# Tuning a nanobody against a Pseudomonas oxidase family protein

The target is a pyridoxamine 5'-phosphate oxidase family protein from Pseudomonas: MIEITADMEVIIKQAILSSVVTFNENGTPNVSLKASLTVVSGGLYFIDIASPQTILNLRLNPAVEINVIDITQRRGYRFKGRALILLSNEDEFLVIANWVRAANGPEHPVHHVIKIEATSITPLLSPARVYGQSSSKSK

The starting binder is a 116-residue nanobody (VHH): EVQLVESGGGLVQAGGSLRLFCAASGFTLRNSPIAWLRQAPGKRREWVALITPEGGTNYADSVKDRFTISRDNAKNTVSLQMNSLKPEDTAIYFCARLMRGMTLLWGQGTQVTVSS

The two are predicted to dock like this:
């Protein structure tokens, strides 16, 4: 398992949204946006409420890519890995689901909790950030 | 070394009350969701109650209106007030810490025994 660094956790939090990419059965891409991406013990988790295509895709092919971008800093990370859909009777599922319900109401749906086992992590940098950083140093 | 320590368990007659405490050492509970779970002999662990950093709460249906979870940030504790206890509430009670990163840290547990 690849280590999730402190900088990665900061960027995940500051990005607010992540793009979750899965493969449709016919090999075309599917993208959904998630506000619930977080880090637990070196792994990534997100909550699914209303992305049935994402869940269907992950059951057939667990390959996943997740992109996070901090718009203010114009940088982020690409996480590639494998998804695991937690069973509803696991302790982690129970705590996470009832945390969501405590925050949003006792009837708030939590259909799936997905753990991501990252196999590759690469930084995402925008050219505008690189130019701005160079200008800062030259002054 | 971070840990959670449960206390306040014991033997009580049906209809009685107990107050459990979950104390944290090595870290502060102020920003952590805290859950209580319980495990009766020969049964699977089940969720009991949860409190968020913002004060939101959620309870299992079986304990709703009888149990109250609360937080005391000054004492760095979470408590579970258990009223109208029934024999089926007999279990080892655990507190678990949930961080913003969804990390679970378990305490050792405290035994609650409700006799009829």
């Amino acid at each position: 398992m690849i280590e999730i660094t402190a900088d990665m956790e900061v960027i995940i939090k500051q990005a607010i949204l992540s793009s979750v990419v899965t493969f449709n059965e016919n090999g075309t891409p599917n993208v959904s946006l998630k506000a619930s991406l977080t880090v637990v013990s070196g792994g990534l988790y997100f909550i699914d409420i209303a992305s049935p295509q994402t869940i269907l895709n992950l059951r057939l092919n667990p390959a996943v890519e997740i992109n996070v971008i901090d718009i203010t800093q114009r940088r982020g990370y690409r996480f590639k890995g494998r998804a695991l859909i937690l069973l509803s009777n696991e302790d982690e599922f129970l705590v996470i689901a009832n945390w969501v319900r405590a925050a949003n109401g006792p009837e708030h749906p939590v259909h799936h909790v997905i753990k991501i086992e990252a196999t590759s992590i690469t930084p995402l940098l925008s050219p505008a950030r690189v130019y701005g950083q160079s200008s800062s140093k030259s002054k | 070394e971070v840990q959670l320590v449960e206390s306040g368990g014991g033997l009580v007659q049906a209809g009685g009350s107990l107050r459990l405490f979950c104390a944290a050492s090595g870290f502060t509970l102020r920003n952590s969701p805290i859950a209580w779970l319980r495990q009766a002999p020969g049964k699977r662990r089940e969720w009991v109650a949860l409190i968020t950093p913002e004060g939101g709460t959620n309870y299992a249906d079986s304990v709703k209106d009888r149990f109250t979870i609360s937080r005391d940030n000054a004492k760095n504790t979470v408590s579970l007030q258990m009223n109208s206890l029934k024999p089926e509430d007999t279990a080892i009670y655990f507190c678990a810490r949930l961080m913003r990163g969804m990390t679970l840290l378990w305490g050792q547990g405290t035994q609650v025994t409700v006799s009829s």

The target site combines a helical stretch with neighboring strands and loops. The helical part carries acidic D91 and E92 alongside nonpolar L94, V95, I96, W99 and A102. The strands contribute V40, L84, K115 and E117, and the loops add M1, I2 and S41.

All structures and binding outcomes here are computed predictions, not measurements. Residues are numbered sequentially along each chain, without an antibody numbering scheme. Each trial modifies the best design so far, called the baseline. The first baseline is the starting nanobody, which cannot be placed on the target with confidence.

## Trial 1: P33V

For this binder, P33V in CDR1 is predicted to hinder binding. Valine replaces proline's rigid ring with a branched side chain, but neither version settles into a reliable pose, so contacts cannot explain the result. P33 stays.

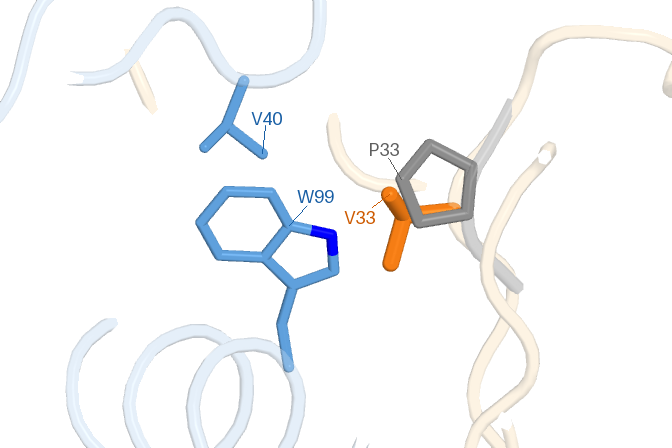
P33V near target V40 and W99, with the old binder laid onto the new pose, the old side chain gray, the new one orange and target residues blue. Dashes in these pictures mark polar contacts in a single prediction; some don't hold up in repeat predictions, and the text doesn't count them.

## Trial 2: L98F

The L98F variant's affinity is estimated to be lower than the baseline's. This CDR3 position may have little room for an aromatic ring, though with both poses uncertain that is only a guess.

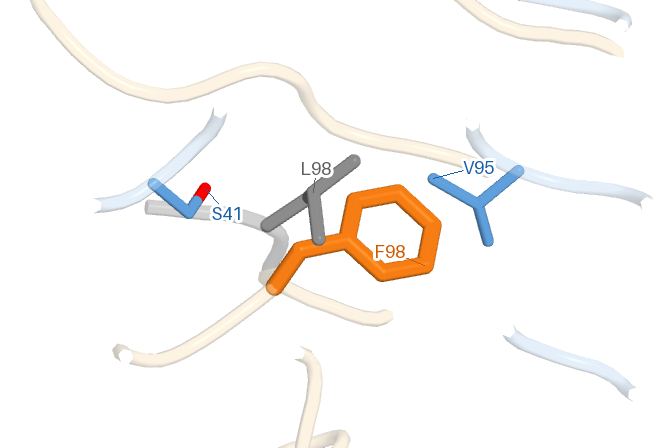
L98F near target S41 and V95, with the old binder laid onto the new pose.

## Trial 3: L98P

For L98P, the predicted effect on binding is favorable. The nanobody now has a well-defined pose, with its P98 resting against target V40, V95 and I96. Proline is compact and restricts the backbone, so it may hold CDR3 in a shape that suits this nonpolar patch. L98P joins the baseline.

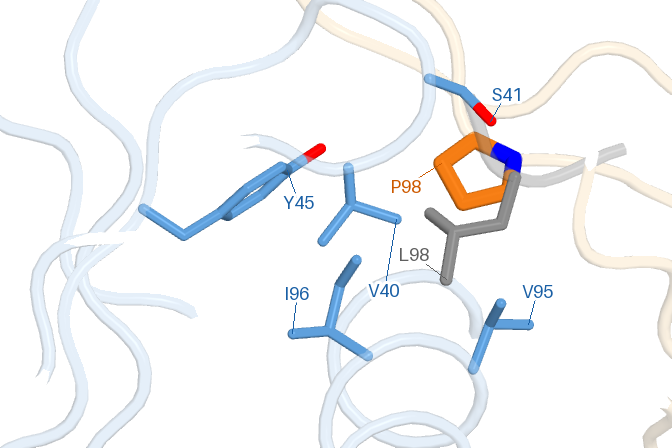
L98P among target V40, S41, Y45, V95 and I96, with the old binder laid onto the new pose.

## Trial 4: L104T

As far as modeled binding goes, L104T is highly detrimental. The baseline's L104, in CDR3, lies against target D91, E92 and V95, and with threonine the pose becomes uncertain. The shorter, more polar side chain probably cannot cover that helical surface as leucine does. L104 stays.

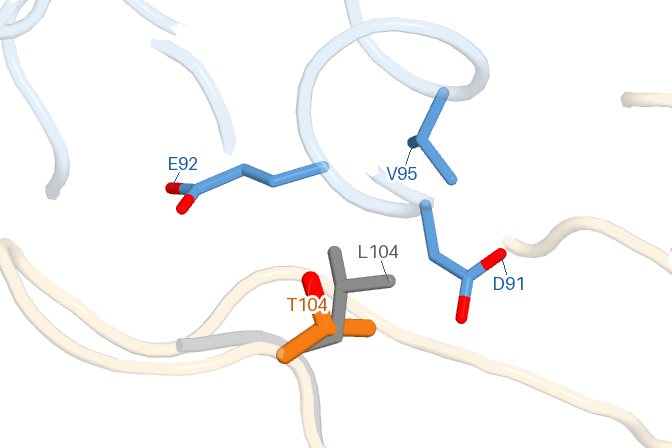
L104T beside target D91, E92 and V95.

## Trial 5: G56F

The G56F variant's computed binding is on par with the baseline's. Glycine in CDR2 only grazes target A102, whereas phenylalanine sits against it. The added contact brings no clear benefit, so G56 is kept.

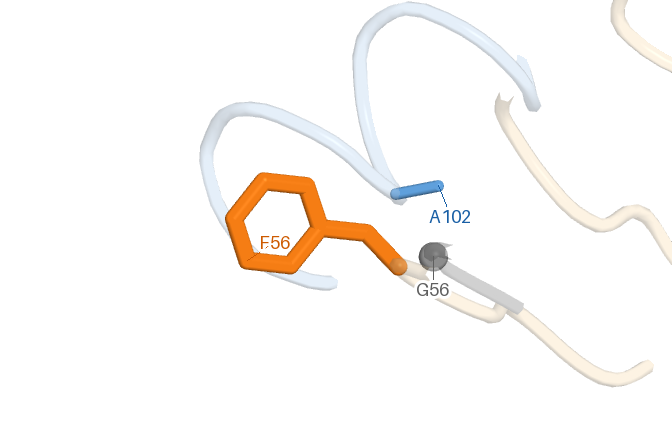
G56F next to target A102.

## Trial 6: T52I

T52I is predicted to be binding-neutral. The binder's T52, in CDR2, already meets target W99 and A102, and isoleucine keeps both while reaching A103. Both side chains branch close to the backbone, which may make them interchangeable here. The baseline is unchanged.

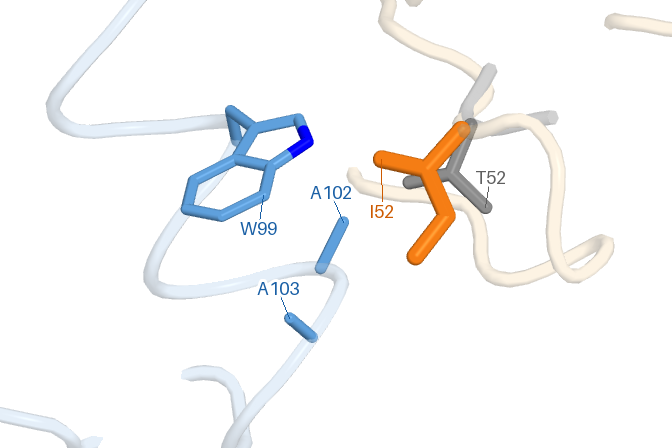
T52I with target W99, A102 and A103.

## Trial 7: G101R

The G101R variant's estimated affinity is close to the baseline's. Glycine at this CDR3 position brushes target M1 and K115, while arginine leans on M1. It forms no salt bridge, so its charge seems to go unused. G101 stays.

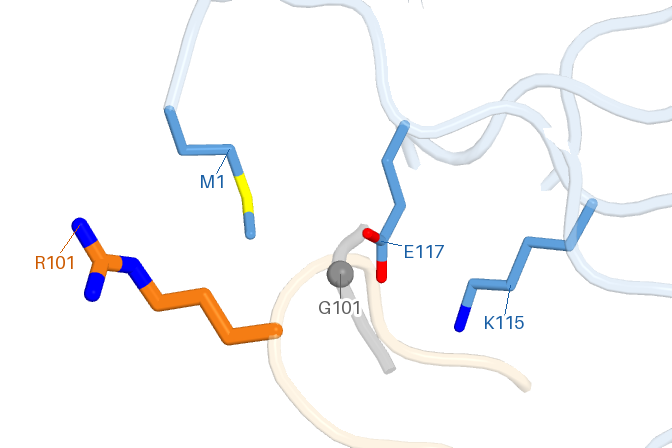
G101R near target M1, K115 and E117.

## Trial 8: P33F

For P33F, the computed verdict on binding is unfavorable. In the baseline, the binder's P33 nestles against target V40 and W99, but phenylalanine leaves no dependable pose. Both residues are nonpolar, so the larger ring may simply be too bulky for the space. The substitution is dropped.

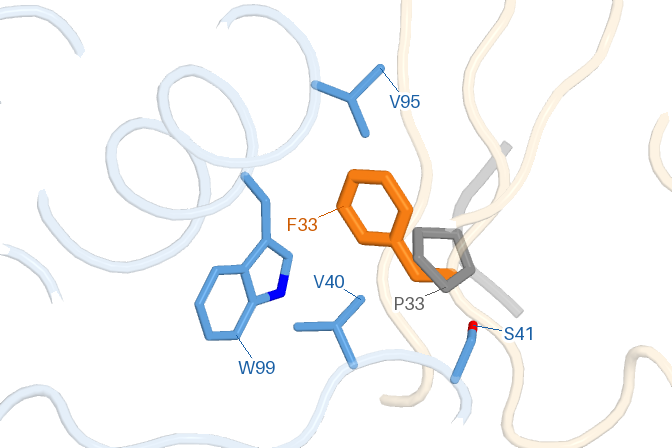
P33F among target V40, S41, V95 and W99.

## Trial 9: L104K

In terms of predicted binding, L104K is strongly detrimental. A positive charge looks like a natural partner for target D91 and E92, yet replacing the leucine that touches them and V95 makes the placement unreliable. Acidic residues also have carbon atoms to pack against, and a snug nonpolar fit may matter more here than opposite charges.

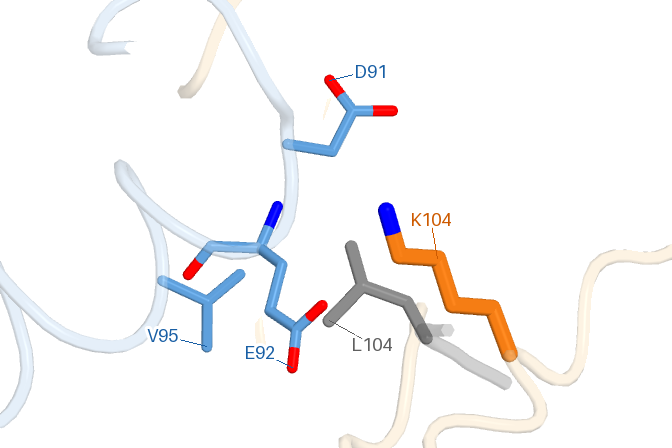
L104K beside target D91, E92 and V95.

## Trial 10: L104R

The L104R variant's modeled binding is far weaker than the baseline's. Leucine's contacts with target D91, E92 and V95 again give way to an uncertain pose. Together, threonine, lysine and arginine suggest that this spot depends on leucine's shape and hydrophobicity. The baseline still carries only L98P.

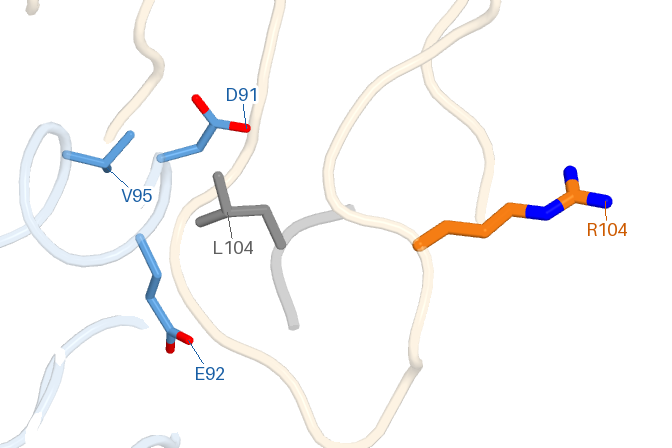
L104R beside target D91, E92 and V95, with the variant laid onto the earlier design's pose.

## Trial 11: P33V/M99T

For this binder, P33V/M99T is predicted to help binding. V33 keeps proline's contacts with target V40 and W99 and adds a backbone hydrogen bond to S41. In CDR3, M99 only skims target S41, Y45 and K115, whereas T99 makes a backbone hydrogen bond to K115.

Other contacts shift too. Binder P98 gains target S41, and binder M102 gains target L84 while losing its own backbone hydrogen bond to K115. Binder L50 and L104 both lose touch with target V95.

The loops appear to reseat against the target, but neither substitution can be credited alone. P33V by itself was unfavorable in trial 1, before L98P, so its effect may depend on its neighbors. Both substitutions enter the baseline.

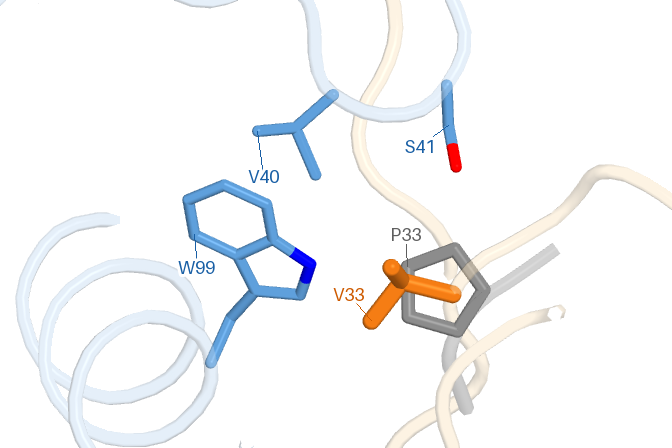
P33V with target V40, S41 and W99.

## Trial 12: V33N/R100F

The V33N/R100F variant's affinity is estimated to be far below the baseline's. Beforehand, binder V33 engages target V40, S41 and W99, and R100 in CDR3 rests on target M1. Afterward, no trustworthy pose remains. Polar asparagine may suit the nonpolar patch poorly, phenylalanine may crowd the target's N-terminus, or both. Neither is kept.

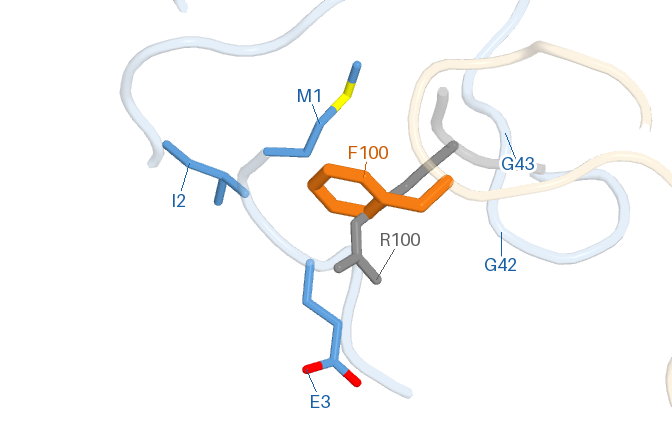
R100F near target M1, I2, E3, G42 and G43, with the variant laid onto the earlier design's pose.

## Trial 13: R100S

For R100S, the binding prediction is strongly favorable. Where arginine lies against target M1, serine forms a hydrogen bond to the backbone of target I2. A short hydroxyl-bearing side chain can reach a nearby main chain with little loss of flexibility, which may explain the gain. Shedding arginine's bulk and charge could also contribute. R100S joins the baseline.

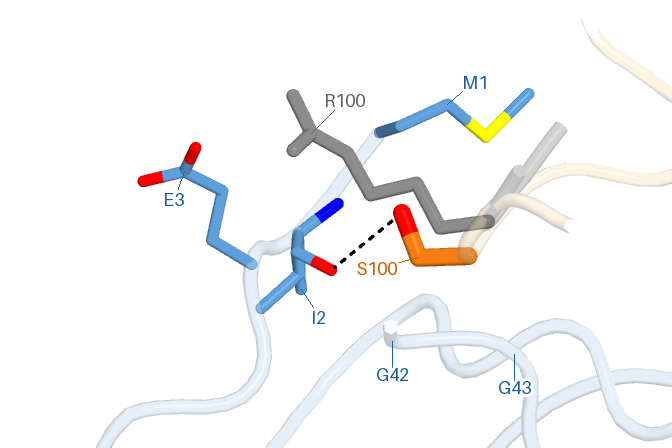
R100S near target M1, I2, E3, G42 and G43.

## Trial 14: G101S

As far as computed binding goes, G101S is neutral. Glycine and serine make the same backbone hydrogen bond to target K115. As with arginine earlier, the side chain seems to matter little, and G101 stays.

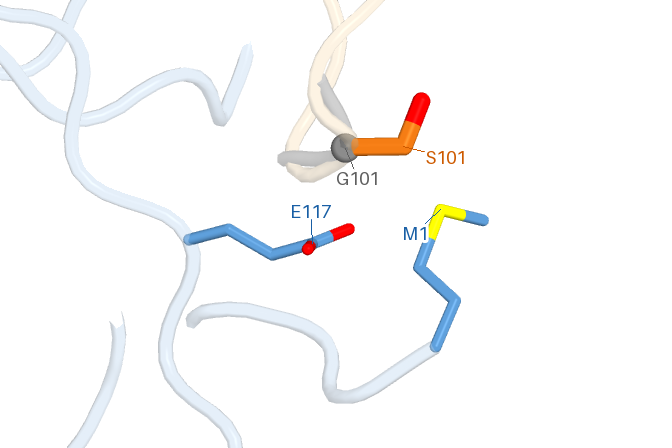
G101S near target M1 and E117.

## Trial 15: G56F

Tried on the updated baseline, G56F gives predicted binding on par with it. Phenylalanine turns a glancing contact with target A102 into packing against A102 and A103. Covering more of this surface again appears to add little, so G56 remains.

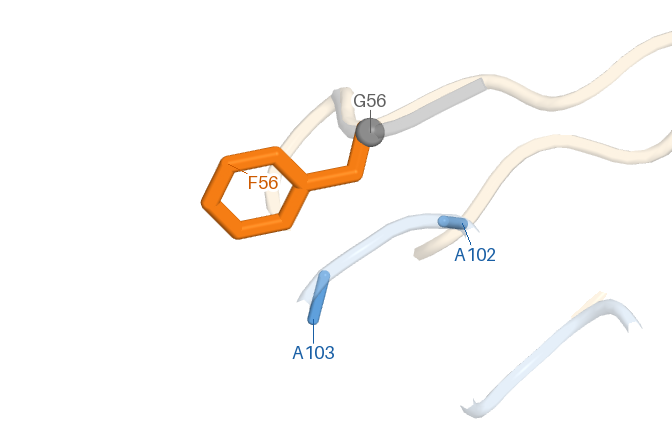
G56F next to target A102 and A103.

## The final design

The best design carries P33V/L98P/M99T/R100S, has a confidently modeled interface and is predicted to bind far better than the start.

Its sequence is: EVQLVESGGGLVQAGGSLRLFCAASGFTLRNSVIAWLRQAPGKRREWVALITPEGGTNYADSVKDRFTISRDNAKNTVSLQMNSLKPEDTAIYFCARPTSGMTLLWGQGTQVTVSS

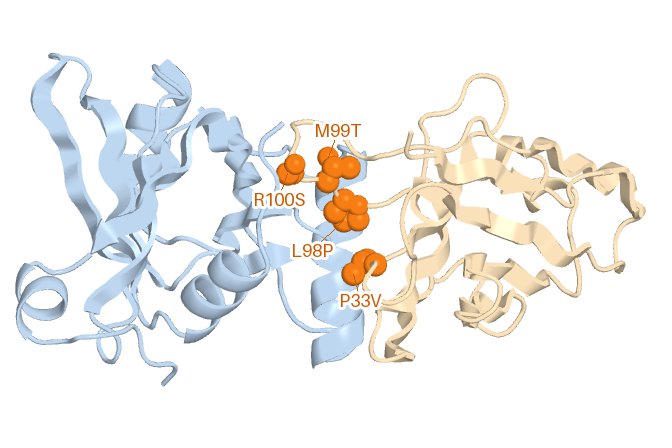
The final complex, with the target pale blue, the binder pale orange and the side chains that differ from the start as orange spheres.

## What this target wants from a binder

The predictions favor compact nonpolar side chains around target V40: proline at binder position 98, and valine at 33, which also meets target W99. They favor a small hydrogen-bonding residue at 100, where serine reaches the backbone of target I2, and leucine at 104 against target D91 and E92. Binder T99 and G101 hold target K115 through backbone hydrogen bonds, though T99 and V33 are supported only as a pair.

Positions left untested complete the modeled interface. Binder A35, W47, L50 and N58 line the target's helical stretch from L94 to A102. Binder R45 forms a salt bridge with target D91, which binder L37 and W106 also touch. Binder R97 hydrogen-bonds to the backbone of target S41, and binder M102 rests on target L84 and E117.

The predictions argue against phenylalanine at binder positions 33 or 98, threonine or a positive charge at 104, and the V33N/R100F combination. The substitutions tried at 52, 56 and 101 are tolerated without clear gain, suggesting that close fit and well-placed hydrogen bonds count for more here than added bulk.